# Mutating a minibinder against a PRC-barrel domain-containing protein

The target is a PRC-barrel domain-containing protein from an Acidimicrobiia bacterium.

Target sequence: MTEEMNRWLDRRALDNRGTLLGVVVDIYADVVSRRPEWLAISTGFFGTRVAVVPVRAASLLGDDVVIAHDRETITSAPMVDVLVAVDPRQQQLLLDHYACPTTAKADLLSLKEVQK

Starting binder sequence: QLALVVAIYLEVFEELRAIVESFPDPEARREQLRELEKAKEAILNFDVSDLPEELREAVENGDEAEIRRLLEEQGREAIAEFRERFRRAGLLR

Folding the sequences together gives this model.
């Protein structure tokens, strides 16, 4: 179990108003540095959808993760239906959605899948 | 009222569990059951303020018909989306 998985995985995730989003279910990280870039959160009335948020928008509040975006922004993010990797095209859609100035350059890997 | 909300949530989670239980891959089944149980626990430990706005208003107004309408509609959508998500991932036929 990596330090980053302990930090984020399986925690309740809240939006910027403290409203429950769901649970952090995965982390997407740079292949080389293993630096986390995105969190995957189960969302929706029943936790059946997956929303992806930037790690830089995430902070800890006790045992919970707080995301510096509102629920509507998070749940309207582009759907990324990947189990292993997030390619640069998918990343660019997410970066544009969250108005991040960075350009996607390389694949990101699921930390849960790498641990297997 | 909150008791009605909990009852419908539990019913929908049983449907979702049945979908995961049907996965042919035992490792995927175990992993997704664990995730489902964690989501269920997080959601059922809710405060009224955690409810989506329309549902919260229906609960505050004591409007049982609206509570039922919202949750049954959302439940059907959730079940369908859950099946489609795992079909795309190759975990379900």
């Amino acid at each position: 179990m990596t330090e980053e998985m302990n930090r984020w995985l399986d925690r309740r995730a809240l939006d910027n108003r403290g409203t429950l989003l769901g649970v952090v279910v995965d982390i997407y990280a740079d292949v080389v540095s293993r630096r986390p870039e995105w969190l995957a959160i189960s969302t929706g009335f029943f936790g059946t959808r997956v929303a992806v948020v930037p790690v830089r928008a995430a902070s800890l509040l006790g045992d919970d993760v707080v995301i510096a975006h509102d629920r509507e922004t998070i749940t309207s993010a582009p759907m990324v239906d990947v189990l292993v990797a997030v390619d640069p095209r998918q990343q660019q859609l997410l970066l544009d959605h969250y108005a991040c100035p960075t350009t996607a350059k390389a694949d990101l890997l699921s930390l849960k899948e790498v641990q297997k | 009222q909150l008791a009605l909300v909990v009852a419908i949530y539990l019913e929908v989670f049983e449907e979702l569990r049945a979908i995961v239980e049907s996965f042919p891959d035992p490792e995927a089944r175990r992993e997704q059951l664990r995730e489902l149980e964690k989501a269920k626990e997080a959601i059922l430990n809710f405060d009224v303020s955690d409810l989506p706005e329309e549902l919260r208003e229906a609960v505050e107004n004591g409007d049982e018909a609206e509570i039922r309408r919202l949750l049954e509609e959302q439940g059907r959508e959730a079940i369908a989306e859950f099946r489609e998500r795992f079909r795309r991932a190759g975990l379900l036929r």

All structures and binding effects described here are computational predictions rather than observations.

## Step 1: Tyr9 to Val and Glu35 to Phe

Carrying these mutations, the modelled complex appears less stable than the reference (the best design so far, here the starting binder). Tyr9, in helix 1, packs on target Phe45 and Phe46 and hydrogen-bonds to the Phe45 backbone; valine only grazes Phe46. In helix 2, Phe35 adds packing on target Ser42 and Thr48 but forfeits the salt bridge to Lys112. The pose shifts, and either mutation could be responsible.

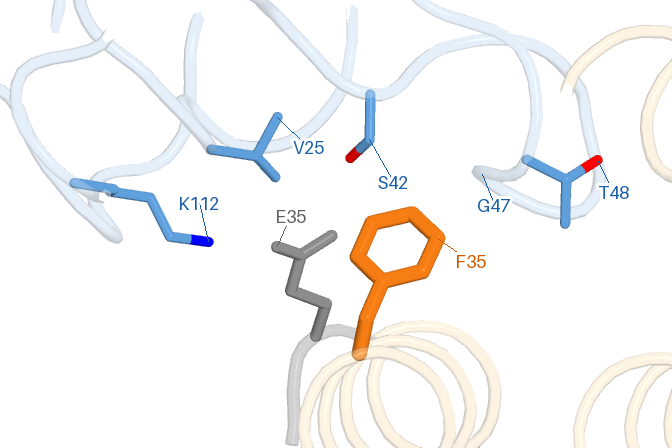
Glu35 to Phe near target Val25, Ser42, Thr48 and Lys112, with the old side chain gray, the new one orange and target residues blue. Dashes in these pictures mark polar contacts in a single prediction; the discussion ignores those that don't recur across predictions.

## Step 2: Ala42 to Asp and Ala78 to Ser

This variant is predicted to bind far worse. In the reference, Ala42 (helix 2) rests on target Arg12, and Ala78 (helix 4) on target Phe46 and Thr48. Both replacements put polar groups into packing sites, a plausible cost, but no reliable pose emerges to show it.

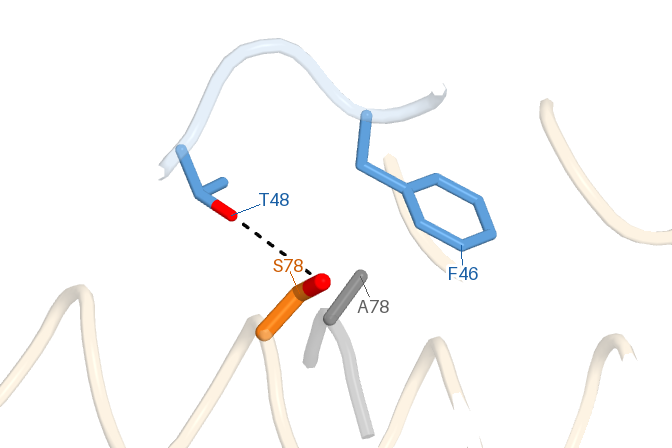
Ala78 to Ser near target Phe46 and Thr48.

## Step 3: Arg85 to Ala

The computed effect on binding is strongly detrimental. Arg85 reaches from helix 4 to hydrogen-bond with the backbone of target Thr48. A methyl group cannot do this, which may explain why the binder no longer finds a well-defined position.

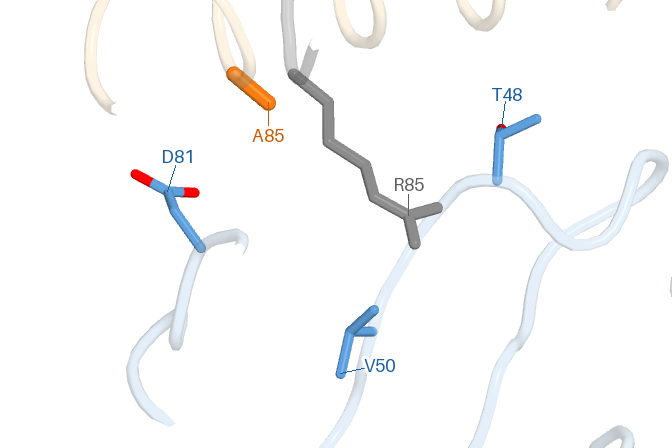
Arg85 to Ala near target Thr48, Val50 and Asp81.

## Step 4: Ala42 to Asp

With this mutation alone, the predicted complex appears less stable than the reference, and its pose is uncertain. Aspartate might seem a natural partner for target Arg12, but nonpolar Val23 also lies nearby, and shedding water from a carboxylate there is probably costly. The larger loss in step 2 suggests that Ser78 adds a penalty.

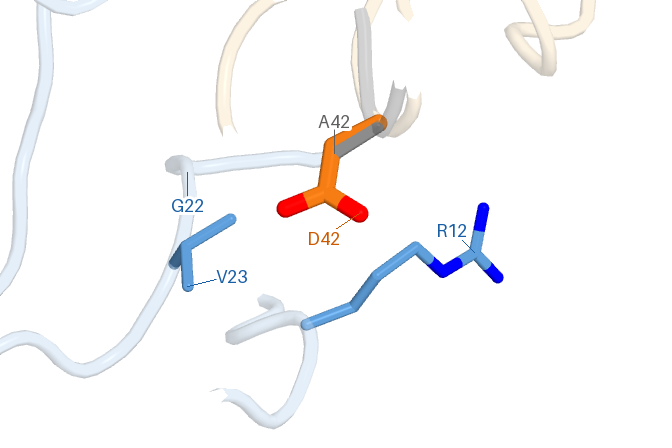
Ala42 to Asp, laid onto the earlier pose, near target Arg12, Gly22 and Val23.

## Step 5: Tyr9 to Trp, Ala78 to Thr and Arg85 to Asn

The triple variant probably binds much worse, and the prediction yields no dependable pose. The original residues all meet the target's loop from Phe45 to Thr48. Tryptophan and threonine add bulk there, while asparagine shortens the reach to the Thr48 backbone. Given step 3, losing Arg85 could suffice, so the other mutations cannot be judged.

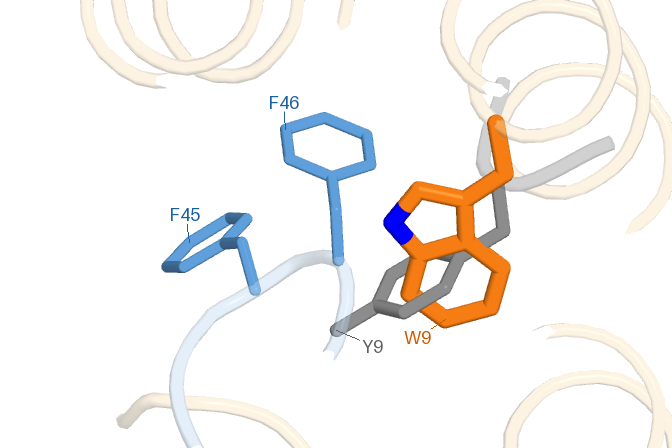
Tyr9 to Trp near target Phe45 and Phe46.

## Step 6: Arg34 to His

The predicted effect on binding is favorable. Arg34, in helix 2, has no persistent partner, whereas histidine both packs on target Asp10 and hydrogen-bonds to it. The compact ring may sit against this strand residue more readily than a long, flexible chain. His34 enters the reference.

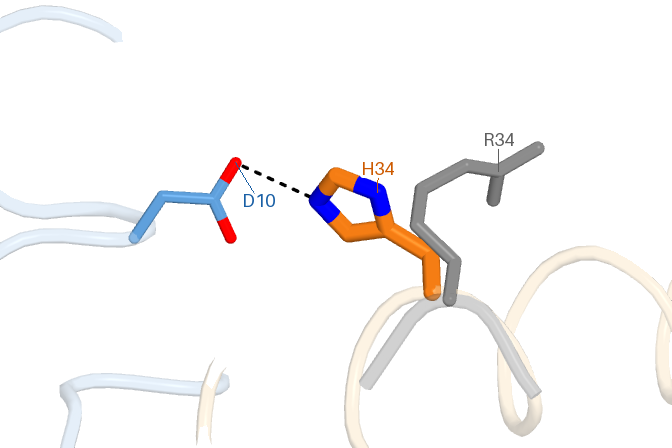
Arg34 to His beside target Asp10.

## Step 7: Ala39 to Phe

Carrying Phe39, the modelled complex appears more stable than the reference. Alanine hardly reaches the target from helix 2, but the ring packs on target Gly22, Ser42, Phe45, Phe46 and Gly47. Glycines leave room for a large neighbor, so phenylalanine seems to fill a hollow. Although binder Ile43 loses contact with target Phe46, the mutation is kept.

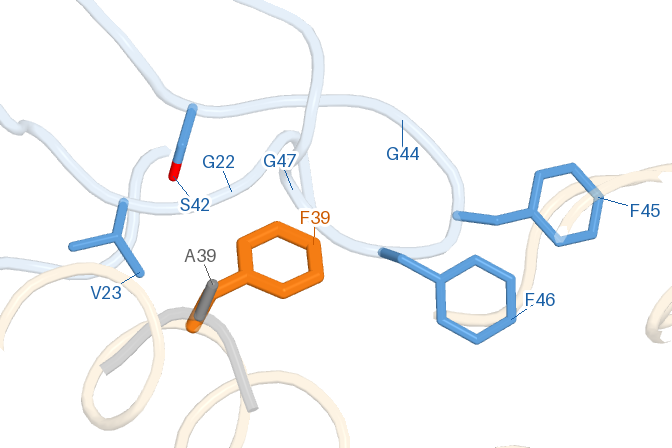
Ala39 to Phe among target Gly22, Val23, Ser42 and the loop from Gly44 to Gly47.

## Step 8: Val12 to Leu and Glu81 to Gln

This variant is expected to bind far worse. In helix 1, Leu12 packs on target Phe46 just as valine does. In helix 4, Gln81 exchanges a salt bridge with target Arg49 for a hydrogen bond to Thr48, and binder Asp50 also leaves target Leu20. The lost charge pair is the more evident suspect, though leucine's bulk may contribute.

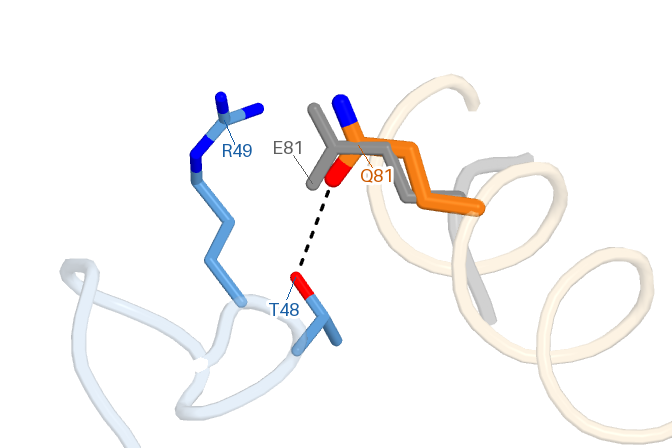
Glu81 to Gln near target Thr48 and Arg49.

## Step 9: Val6 to Ser, Phe46 to Ile and Asp50 to Glu

The combined effect on predicted binding is favorable, and all three mutations are carried forward. Position 6, in helix 1, has no steady contact either way. In the loop after helix 2, Ile46 packs on target Leu20, where the binder's phenylalanine had no lasting partner.

Asp50 packs on Leu20, but the longer Glu50 forms a salt bridge with target Arg12 and a backbone-to-backbone hydrogen bond with Leu20, despite approaching the like charge of target Asp64. The gain plausibly comes from anchoring this loop, although no mutation is isolated.

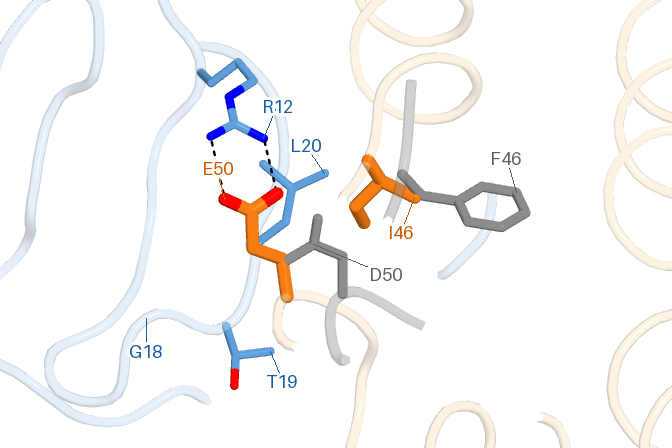
Asp50 to Glu and Phe46 to Ile near target Arg12, Gly18, Thr19 and Leu20.

## Step 10: Leu16 to Asn

Carrying Asn16, the computed complex appears much less stable than the reference. Leucine packs from helix 1 on target Thr48; the shorter, polar asparagine merely brushes target Phe46. Some packing is gained around target Phe45, but binder Glu27 and Glu31 lose contacts with target Lys116 and Lys112, respectively. The leucine may therefore help seat the whole binder.

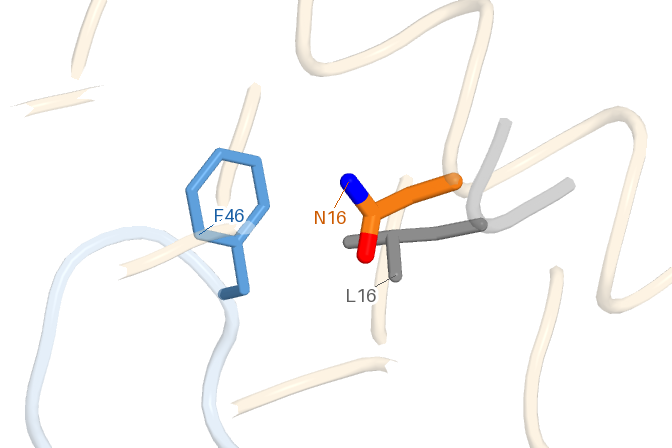
Leu16 to Asn near target Phe46, with the old binder laid onto the new pose.

## Step 11: Glu35 to His, Ile43 to Val and Leu70 to Ile

This variant probably binds about as well as the reference, which stays. His35 keeps the packing on target Val25 and replaces the Lys112 salt bridge with a hydrogen bond. Position 43, in helix 2, remains marginal, and Ile70, in helix 4, packs on target Phe45 like leucine. The replacements largely preserve their roles, and binder Glu54 loses target Phe45 and Arg71 without evident net cost.

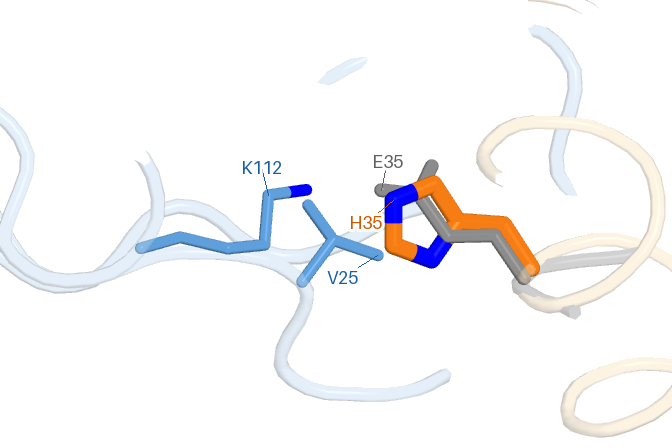
Glu35 to His near target Val25 and Lys112.

## Step 12: Arg85 to Leu

The modelled effect on binding is strongly detrimental, with no trustworthy pose. Leucine offers more bulk than alanine yet cannot replace the hydrogen bond to target Thr48 either. With the asparagine variant of step 5, this suggests a need for arginine's combination of length and a charged, hydrogen-bonding tip.

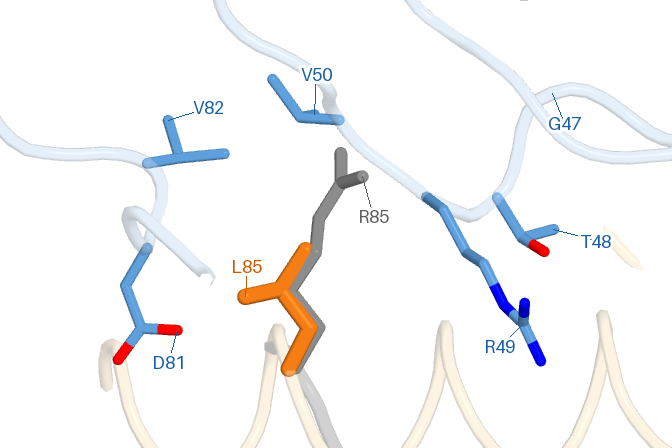
Arg85 to Leu, laid onto the earlier pose, near target Thr48, Arg49, Val50 and Asp81.

## Step 13: Ala42 to Val and Glu53 to Asp

With these mutations, the predicted complex appears more stable, and it becomes the reference. Val42 extends alanine's packing on target Arg12 to Leu20 and Val23, consistent with a nonpolar site that disfavors aspartate. In helix 3, Asp53 forms a salt bridge with target Arg17 that glutamate does not. Target Phe45 also trades binder Pro52 and Glu54 for Val5, Tyr9 and Ile43. The credit cannot be divided.

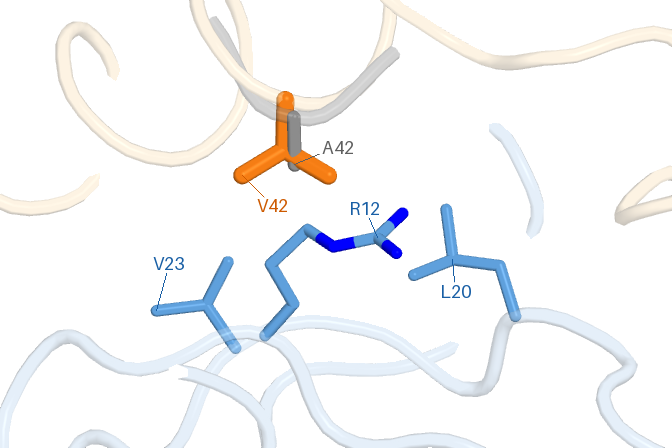
Ala42 to Val near target Arg12, Leu20 and Val23.

## Step 14: Glu31 to Asp

The Asp31 variant is predicted to bind about equally and is not adopted. Either acid pairs with target Lys116 from helix 2 while lying near the like charge of Glu113, so length seems unimportant. Binder Asp53 loses its bridge to target Arg17, hinting that this pair contributes little.

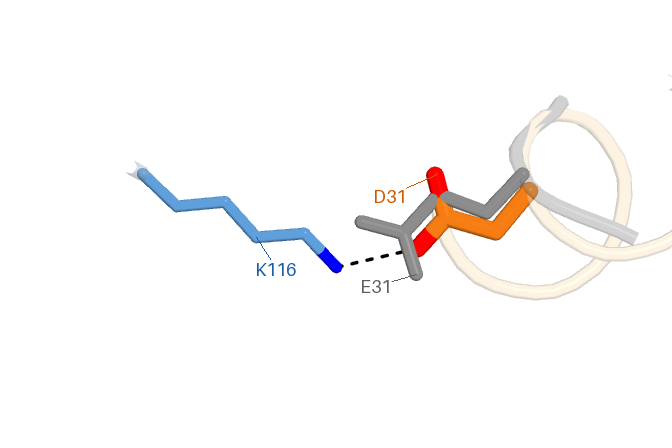
Glu31 to Asp beside target Lys116.

## Step 15: Phe39 to Ala and Asp53 to Glu

The computed effect of these reversions is detrimental. Ala39 gives up the ring's broad packing and only skims target Val23, while Glu53 loses target Arg17. Binder Tyr9 regains its hydrogen bond to target Phe45, but Val5 and Ile43 leave that residue. Steps 7 and 14 point to the missing ring as the likelier cause.

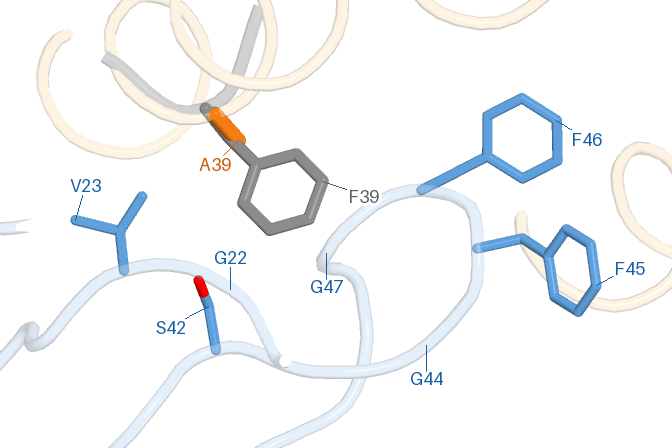
Phe39 to Ala among target Gly22, Val23, Ser42 and the loop from Gly44 to Gly47.

## Step 16: Ile46 to Asp

Carrying Asp46, the modelled complex appears less stable than the reference. Aspartate abandons isoleucine's packing on target Leu20, and binder Glu50 loses its backbone hydrogen bond to the same residue. Since phenylalanine also makes no steady contact here, the loop seems to benefit from aliphatic shape as well as nonpolar character.

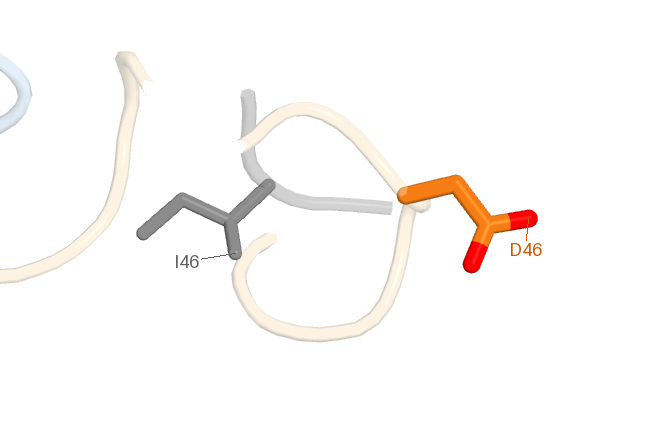
Ile46 to Asp, with the old binder laid onto the new pose and no target residue close enough to draw.

## Step 17: Leu51 to Met

The Met51 variant probably binds about as well as the reference, which is retained. This loop leucine only grazes target Thr19 and Phase-neighboring surface at Phe45, and methionine grazes Thr19 alone. Exchanging similar side chains at so peripheral a site leaves little to gain or lose.

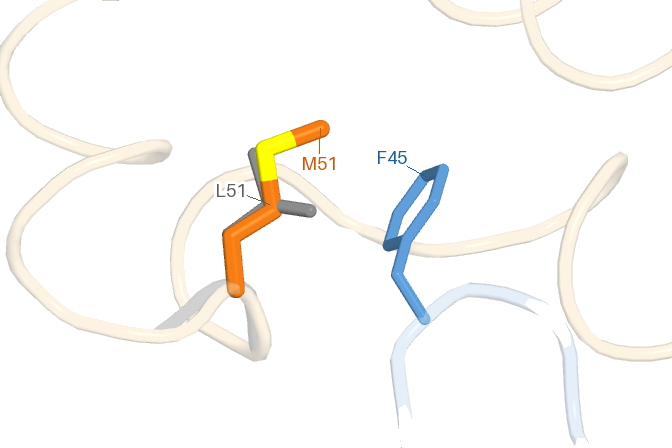
Leu51 to Met near target Phe45.

## Step 18: Phe39 to Tyr

The predicted effect on binding is neutral, so Phe39 stays. Tyrosine occupies the same hollow, adding packing on target Thr43 and a hydrogen bond to the Gly44 backbone while losing target Phe45. These changes may cancel, leaving the aromatic ring as the feature that matters.

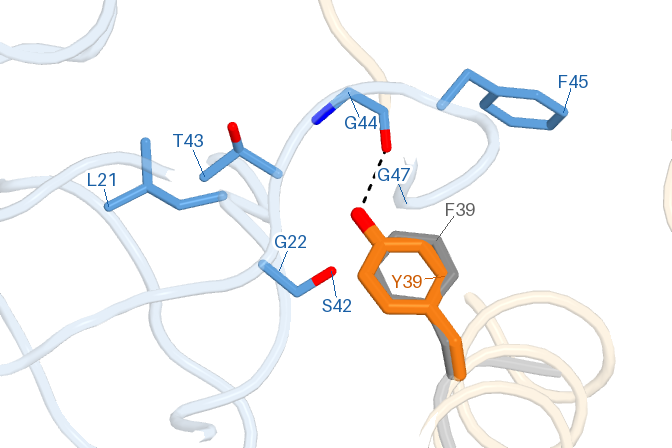
Phe39 to Tyr near target Gly22, Ser42, Thr43, Gly44, Phe45 and Gly47.

## Step 19: Glu50 to Gln and Phe82 to His

Carrying both mutations, the computed complex appears less stable than the reference, and neither is kept. Gln50 preserves the backbone bond to target Leu20 but reduces the Arg12 salt bridge to a hydrogen bond. In helix 4, His82 packs on target Thr48 like phenylalanine and adds hydrogen bonds to the target's Phe46 and Gly47 backbone, while binder Leu16 loses Thr48. The new bonds apparently do not repay the lost charge or nonpolar packing.

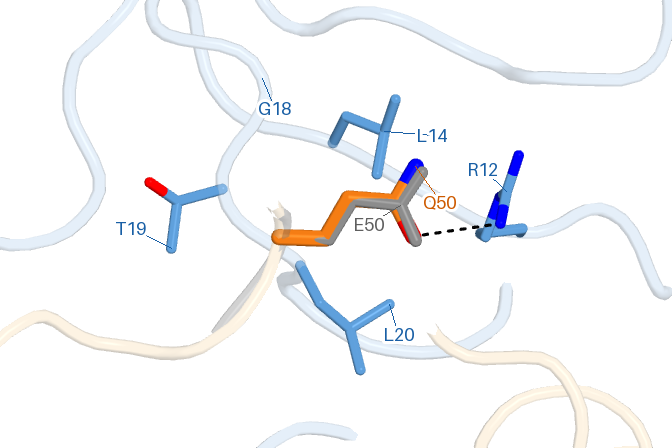
Glu50 to Gln near target Arg12, Gly18, Thr19 and Leu20.

## The resulting design

The best design is that of step 13, carrying Ser6, His34, Phe39, Val42, Ile46, Glu50 and Asp53. It is predicted to bind far better than the starting binder, with a confidently modelled interface.

Final binder sequence: QLALVSAIYLEVFEELRAIVESFPDPEARREQLHELEKFKEVILNIDVSELPDELREAVENGDEAEIRRLLEEQGREAIAEFRERFRRAGLLR

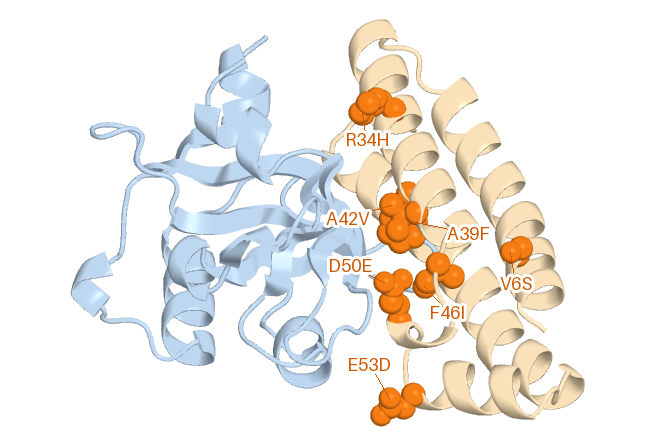
The whole final complex, with the target pale blue, the binder pale orange and side chains that differ from the start as orange spheres.

## What this target wants from a binder

The predictions favor a largely nonpolar enclosure for the target's loop from Phe45 to Thr48, built from binder Tyr9, Val12, Leu16, Ala78 and Phe82, with phenylalanine or tyrosine at position 39. Beside it, aliphatic residues at binder positions 42 and 46 suit the patch formed by target Leu20 and Val23.

Around this core, the models favor complementary polar groups: His34 for target Asp10, Glu50 for Arg12, Glu81 for Arg49, an acid at 31 for Lys116, and glutamate or histidine at 35 for Lys112. Several of these preferences rest on combined mutations. Arg85 is best retained, although in the final model it packs on target Leu83 instead of bonding to Thr48, so its exact role is uncertain.

The predictions argue against aspartate at binder positions 42 or 46, asparagine at 16 and an empty hollow at 39. Neutralizing Glu50 or Glu81 also looks risky, whereas conservative exchanges at 31 and 51 appear to change little.